The target was putative ribonuclease Z from Clostridium, possibly a single domain of it: MVLGEERRGIYLSVITDTRPIESIKKFIKDSDLFICEGTYGKDEDIEKAIKNKHMTFREAANLAKEAKVKKMLLTHFTPAMLEPAEYLENAKEVFENTIIGEDRMIFNLNFEEDKNFQQK

The starting binder was this nanobody, numbered sequentially along its chain: DVQLQESGGGSVQAGGSLTLSCTASGLIADLNRDGWYRQAPGKERELIATIITDRPTAYKDSVQGRFIITRDNTGDNTKSTVTLQMNRLKPEDTAVYYCNTMDIFSEKQTWGQGTRVTVSS

The predicted pose of the binder on its target:
Amino acid sequence: MVLGEERRGIYLSVITDTRPIESIKKFIKDSDLFICEGTYGKDEDIEKAIKNKHMTFREAANLAKEAKVKKMLLTHFTPAMLEPAEYLENAKEVFENTIIGEDRMIFNLNFEEDKNFQQK
Amino acid sequence: DVQLQESGGGSVQAGGSLTLSCTASGLIADLNRDGWYRQAPGKERELIATIITDRPTAYKDSVQGRFIITRDNTGDNTKSTVTLQMNRLKPEDTAVYYCNTMDIFSEKQTWGQGTRVTVSS
Repeated sequence: MVLGEERRGIYLSVITDTRPIESIKKFIKDSDLFICEGTYGKDEDIEKAIKNKHMTFREAANLAKEAKVKKMLLTHFTPAMLEPAEYLENAKEVFENTIIGEDRMIFNLNFEEDKNFQQK
Repeated sequence: DVQLQESGGGSVQAGGSLTLSCTASGLIADLNRDGWYRQAPGKERELIATIITDRPTAYKDSVQGRFIITRDNTGDNTKSTVTLQMNRLKPEDTAVYYCNTMDIFSEKQTWGQGTRVTVSS
């Protein structure tokens, strides 16, 4: 899921359930907050990330760095990851302005409904 | 600094509704993660709902569809109110509820004092 939204001069972007493909960088470019999945914390899980079409913390951080976002929030962790903060440094090595989001939350992205009623 | 005032707790029968409010005052950041946490007896405090500024929102599975978090931040960010509308309450929702705000850039957090919600069978 790739969404971008600007509100009150603040640009938020959300990326989940995808590999870190090049087109994502355009959508998230210059975001004030980039909310990204971090399904796998360990670099050693790269093969799982590729197979399951998700990302590691380091891969998400590379997107954030290359797209010049201001802050990244990692979320959507694999259930096997008991303590996401344990792997936070894997992201911070690449993009220091990274925080761990809350685990096991269901996101509601209301951009489209609020954006403009452009349905007509 | 930011100060938080919580209100709206109390006792209600199962199936009922309550509205919790958390009013922030002081110098409020432009980009915040606000949340409601709860702590049931004998359990760890858990985050149940969040809102980033005034969207997006996120919920724990156990409250999704029953609880609604909203934020009203009028004017120049000198005051805001974060509201948790709790519907179809269950005895399992009995807990002390806490509001929290985090300035996303500084990561500074402020907590409310807690408000008790009791849901009787």

All structures and binding effects here were computational predictions, with no experimental measurements behind them.

The first mutant changed binder Ala58 to Gly in CDR2, where the alanine rested against the target's Met105 and Phe107. Swapping in glycine was predicted to leave the nanobody a weaker binder, and the starting design remained the baseline. The mutant could not be placed reliably on the target. Losing the methyl group probably removed a small hydrophobic contact and loosened the backbone.

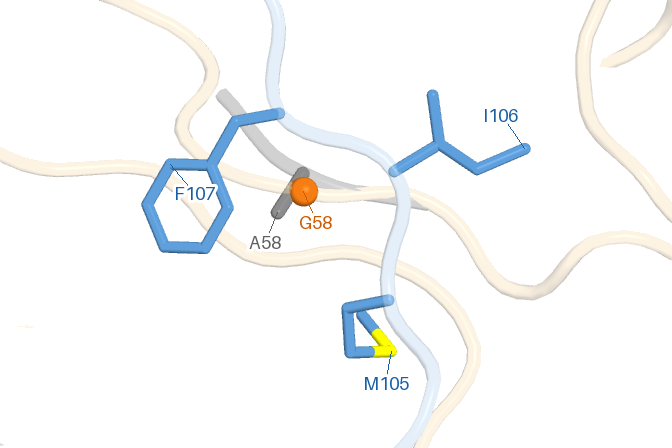
Ala58 to Gly, overlaid on the baseline pose near target Met105, Ile106 and Phe107, with the old side chain gray, the new one orange and target residues blue. Dashes in these pictures mark polar contacts in a single prediction; a bond that most other predictions lack is treated as absent in the text.

Next door, binder Thr57 was changed to His. The threonine made a backbone-to-backbone hydrogen bond with Asn108, in a strand of the target. When histidine was introduced, predicted binding was greatly weakened, and no dependable binding mode emerged. Histidine can make the same backbone bond, so the contacts did not explain the loss. The ring may have been too bulky, or threonine's preference for an extended backbone may have mattered.

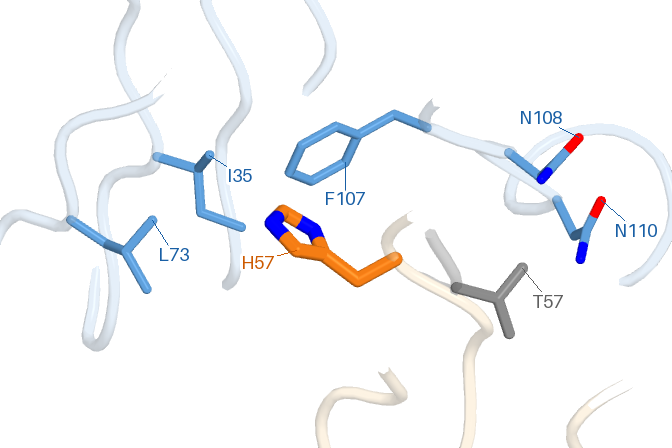
Thr57 to His, overlaid on the baseline pose near target Phe107, Asn108 and Asn110.

Binder Arg55 to Ile altered a CDR2 residue that lay against the target's Arg7 and Phe111 and formed a salt bridge with its Asp114. In the prediction, this mutation favored complex formation, and it became part of the baseline. The isoleucine touched target Arg7 and Leu109, while binder Pro56 lost its hold on Leu109. Removing a positive charge from beside Arg7 and adding a hydrophobic contact apparently outweighed the lost salt bridge.

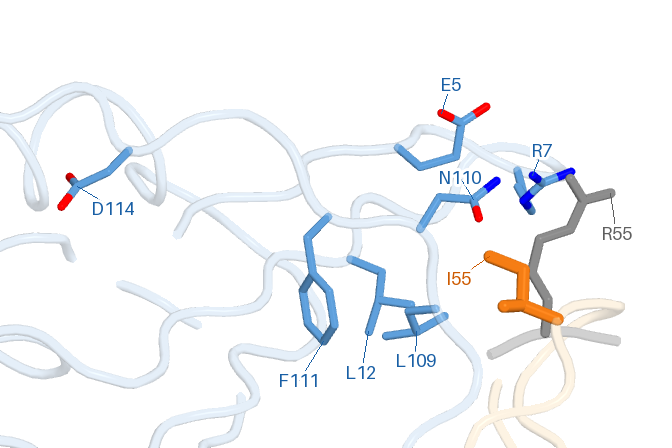
Arg55 to Ile, with target Arg7, Leu109, Phe111 and Asp114.

Binder Thr50, at the start of CDR2, sat against target Glu102 and was mutated to Ile. The modelled interface became weaker, so threonine stayed. The isoleucine contacted target Met105 instead, and binder Leu31 picked up target Asp32. A small polar side chain may have been a better neighbor for the glutamate than a larger, purely hydrophobic one.

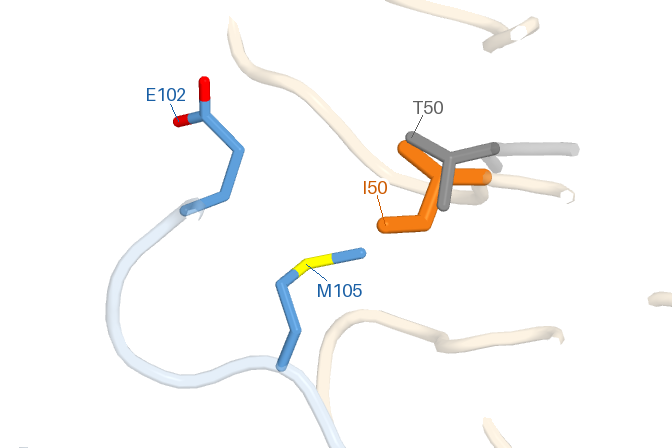
Thr50 to Ile, with target Glu102 and Met105.

Binder Asp54 to Phe replaced a CDR2 residue that lay against target Arg7 and formed a salt bridge with it. Against the baseline, this mutant lost on predicted affinity and was dropped. The phenylalanine reached target Glu5 and Leu12, and the whole nanobody shifted. New contacts formed with target Leu12, Ile100 and Gly101, but binder Leu31, Leu47 and Ile52 left target Ile10, Glu102 and Leu33, respectively. Accommodating the ring seemed to cost more than it returned.

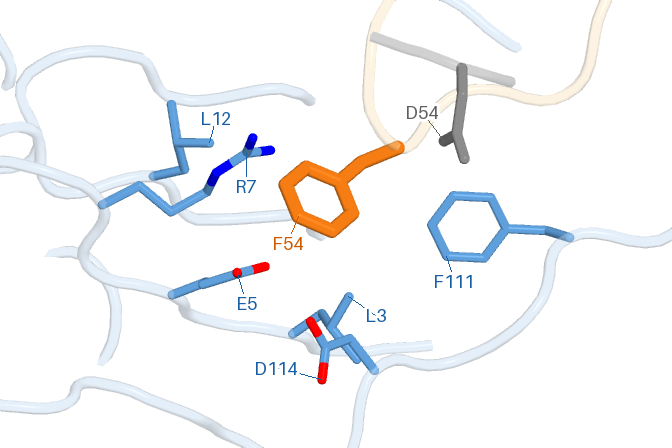
Asp54 to Phe, with the old binder overlaid on the new pose near target Glu5, Arg7 and Leu12.

The same binder residue was then changed from Asp54 to Glu, lengthening the acid that paired with target Arg7. Our model estimated that this did not change binding, and aspartate was kept. The glutamate only grazed Arg7, so the salt bridge itself looked dispensable. The phenylalanine had more likely suffered from its bulk, or from removing the negative charge altogether.

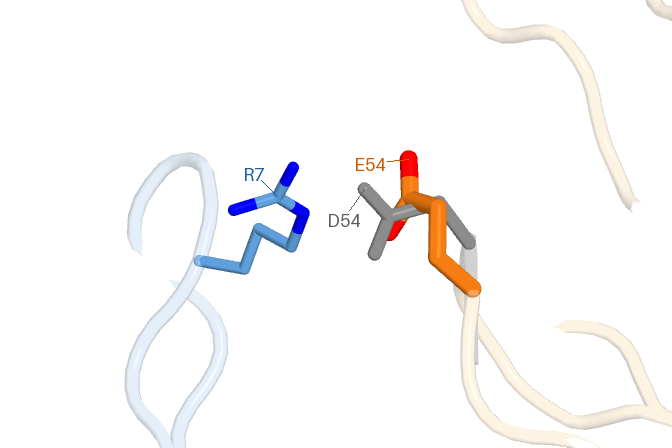
Asp54 to Glu, with target Arg7.

Binder Ala58, which in this baseline touched target Met105, was mutated to Asp. The swap was predicted to leave the nanobody a much weaker binder, and it was discarded. The aspartate lay against target Met105 and Glu102, putting a carboxylate beside both a hydrophobic side chain and another acid. The backbone pairing also slipped: binder Thr57 bonded to target Ile106 instead of Asn108, and binder Tyr59 lost its bond to Ile106. Together with the glycine result, this suggested a site suited to a small nonpolar group.

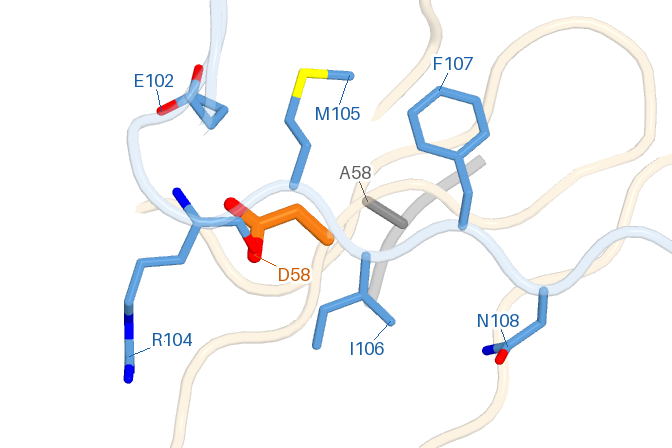
Ala58 to Asp, with target Glu102, Met105, Ile106 and Asn108.

Binder Pro56 to Asn changed a CDR2 residue that now only brushed target Asn108 and Leu109. With asparagine in place, predicted binding was weakened, and the baseline stood. The new side chain contacted Leu109, and binder Ile55 gained a backbone hydrogen bond with target Asn110. That gain was evidently not enough, perhaps because a polar amide was a poor match for the hydrophobic surface around Leu109.

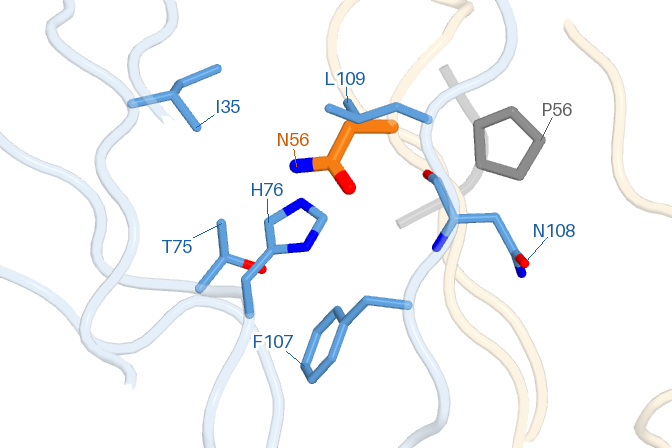
Pro56 to Asn, with the old binder overlaid on the new pose near target Ile35, Phe107, Asn108 and Leu109.

In CDR3, binder Glu107 was changed to Leu. The glutamate lay against target Ile99 and Lys71 and formed a salt bridge with the lysine. The calculation indicated that leucine strongly disfavored complex formation, so it was not retained. No trustworthy pose was found. Leucine might have served against Ile99, but it could not pair with Lys71, which suggested that the charge helped anchor CDR3.

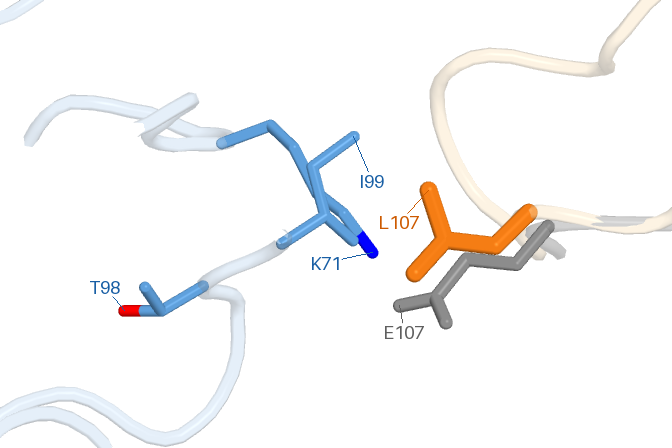
Glu107 to Leu, overlaid on the baseline pose near target Lys71, Thr98 and Ile99.

Binder Tyr59 to Pro affected the end of CDR2, where the tyrosine shared a backbone hydrogen bond with target Ile106 and leaned on target Asn108. Under this mutation, the computed interface became far weaker, and tyrosine stayed. The mutant had no well-defined position on the target. Proline lacks an amide hydrogen and fits poorly into a paired strand, so it probably broke the backbone pairing as well as removing the ring's contact.

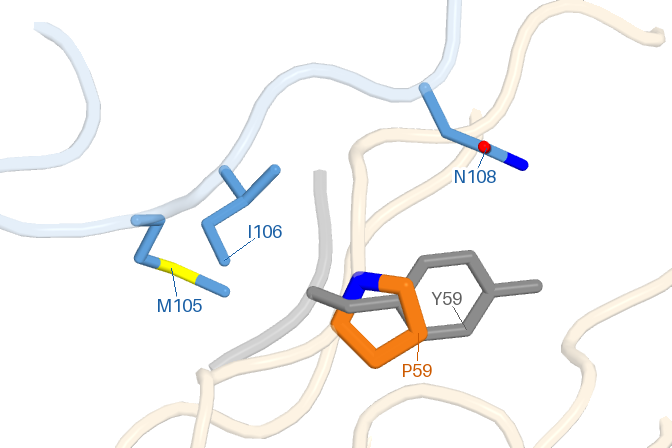
Tyr59 to Pro, overlaid on the baseline pose near target Met105, Ile106 and Asn108.

Binder Thr53, in CDR2, touched target Arg7 and Ile10 and was mutated to Gly. This mutant tied with the baseline on predicted affinity and was not carried forward. The glycine made no lasting contact, and the pose moved. Binder Thr57 traded its backbone bond with target Asn108 for one with Ile106 and settled against target Met105 and Phe107, while binder Leu47 and Ala58 left Met105. Gains and losses may have cancelled. Thr57 had switched partners in the Ala58 to Asp mutant too, so that switch alone was unlikely to explain the earlier loss.

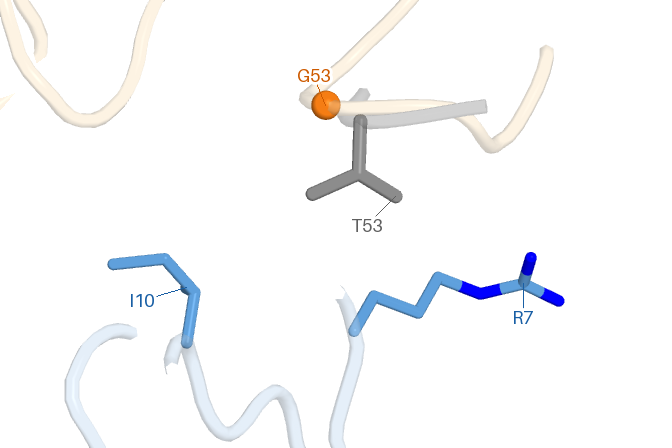
Thr53 to Gly, with target Arg7 and Ile10.

Binder Pro56, still in only glancing contact with target Asn108 and Leu109, was next changed to Val. Our model estimated that this boosted binding, and valine joined Ile55 in the baseline. It packed against target Ile35 and Phe107. Binder Ile55 gained backbone hydrogen bonding to target Asn110, and binder Thr57 also bonded to that residue, although framework Asp61 lost contact with target Ile106. Asparagine had likewise allowed an Ile55 bond to Asn110, so the advantage probably came from valine's hydrophobic, strand-favoring side chain rather than from simply removing proline.

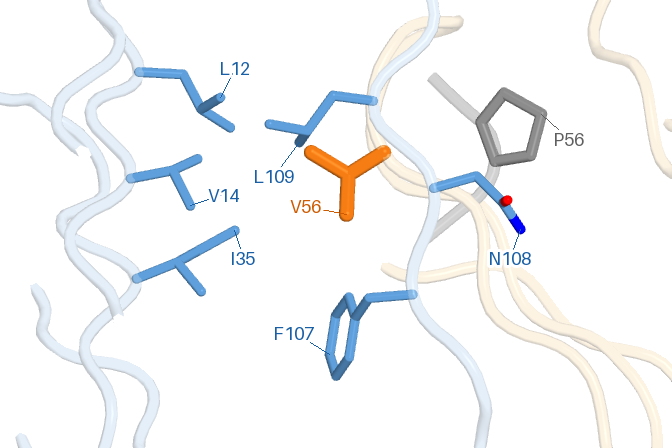
Pro56 to Val, with the old binder overlaid on the new pose near target Leu12, Ile35, Phe107 and Leu109.

Binder Phe105 to Trp enlarged a CDR3 residue that lay against target Asp32 and Lys71 and made a backbone hydrogen bond to the lysine. The swap was expected to leave the nanobody an equally good binder, and phenylalanine was kept. Tryptophan preserved those interactions and added target Lys70, while binder Val56 reached target Leu12 and binder Asp61 regained target Ile106. Either ring seemed adequate here, perhaps because extra contact with flexible, charged side chains was worth little.

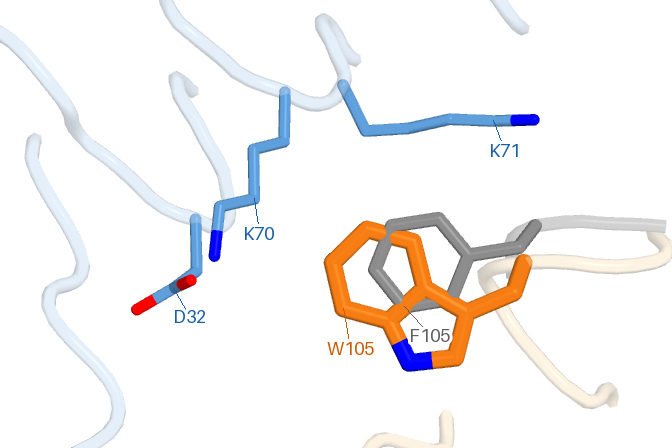
Phe105 to Trp, with target Asp32, Lys70 and Lys71.

Binder Ala58 to Gly was tried again, now with Ile55 and Val56 in place and the alanine against target Met105 and Phe107. When it was introduced into this baseline, predicted binding was weakened, and alanine stayed. This time a pose was obtained, in which glycine scarcely reached target Met105 and Ile106. Binder Thr50 also left target Glu102, and binder Glu107 lost its packing against target Lys71. The methyl group thus appeared useful in both backgrounds.

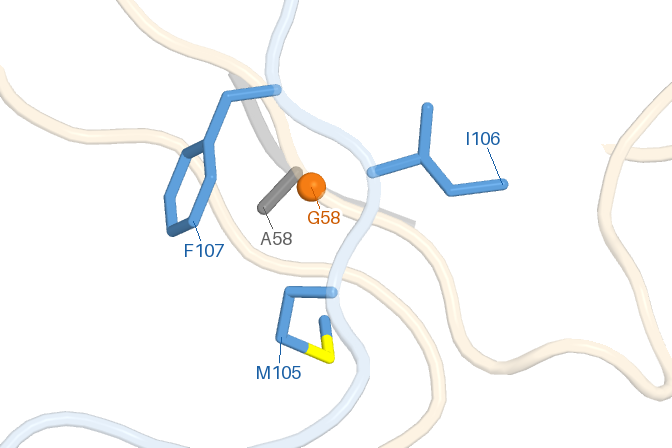
Ala58 to Gly, with target Met105, Ile106 and Phe107.

In CDR1, binder Ile28, which had no consistent contact with the target, was changed to Leu. The mutation was predicted to leave complex formation unaffected and was not adopted. Leucine made no consistent contact either, as one might expect for a conservative exchange away from the interface.

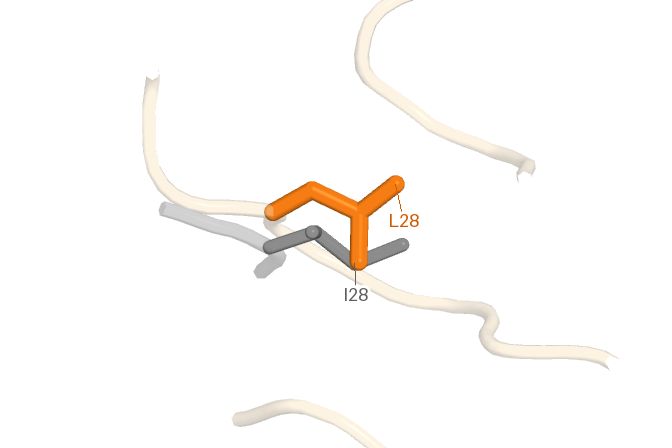
Ile28 to Leu, with no target residue near enough to be drawn.

Its neighbor, binder Ala29, was also clear of the target and was mutated to Gly. The modelled interface became neither stronger nor weaker, so the baseline held. Glycine stayed out of contact, and although binder Ile55 gained packing against target Asn110 and Phe111, this brought no evident benefit.

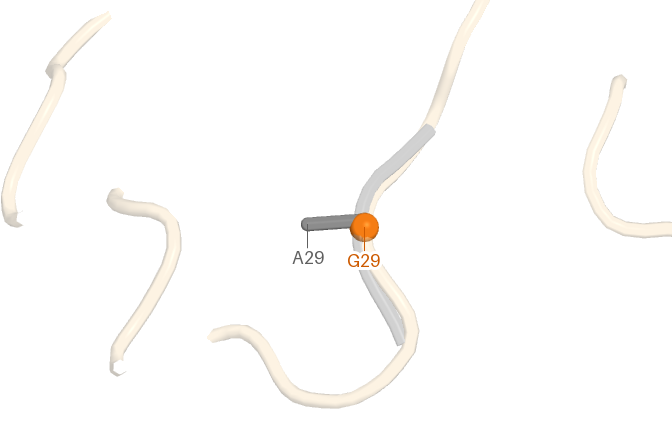
Ala29 to Gly, with no target residue near enough to be drawn.

Binder Ile52 to Val shortened a CDR2 side chain that rested on target Leu33. Against the baseline, the mutant lost on predicted affinity, and isoleucine was retained. Valine hardly reached Leu33, suggesting that the one extra carbon was needed to close the gap to this hydrophobic surface.

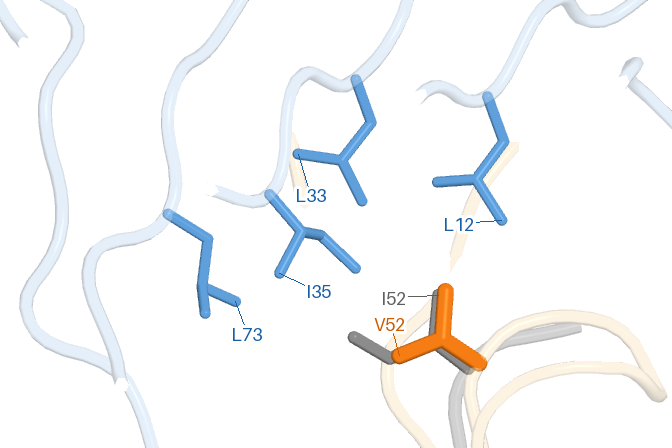
Ile52 to Val, with target Leu12, Leu33, Ile35 and Leu73.

The best design overall therefore carried Arg55 to Ile and Pro56 to Val. It was predicted to bind far better than the starting nanobody, though its modelled interface was only moderately certain. Its sequence was: DVQLQESGGGSVQAGGSLTLSCTASGLIADLNRDGWYRQAPGKERELIATIITDIVTAYKDSVQGRFIITRDNTGDNTKSTVTLQMNRLKPEDTAVYYCNTMDIFSEKQTWGQGTRVTVSS

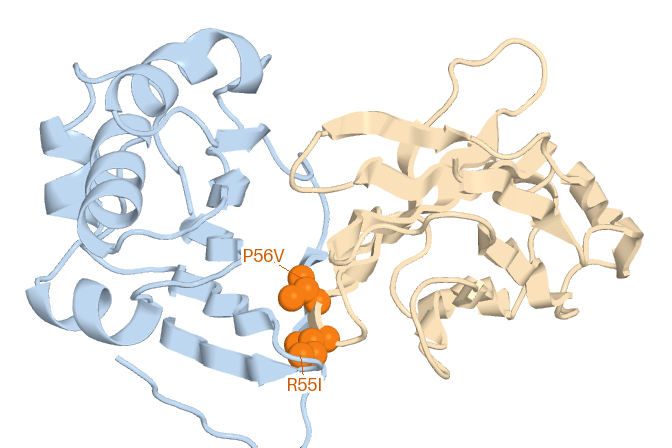
The whole final complex, with the target pale blue, the binder pale orange and the side chains that differ from the start as orange spheres.

Taken together, the predictions favored a binder whose CDR2 paired backbone to backbone with the target from Ile106 to Asn110, through binder residues 55, 57 and 59, and covered the neighboring hydrophobic surface. That called for isoleucine rather than arginine at binder position 55, valine at 56 against target Ile35 and Phe107, alanine at 58 against target Met105 and Phe107, and the full reach of isoleucine at 52 against target Leu33. In CDR3, they favored glutamate at 107 to pair with target Lys71, with either phenylalanine or tryptophan at 105. Either acid served at binder position 54, and the changes tried at 28, 29 and 53 made little difference.

The predictions argued against a positive charge beside target Arg7, and, in the binder, against isoleucine at 50, phenylalanine at 54, asparagine at 56 and glycine at 58. The largest predicted penalties came from histidine at 57, aspartate at 58, proline at 59 and leucine in place of the acid at 107.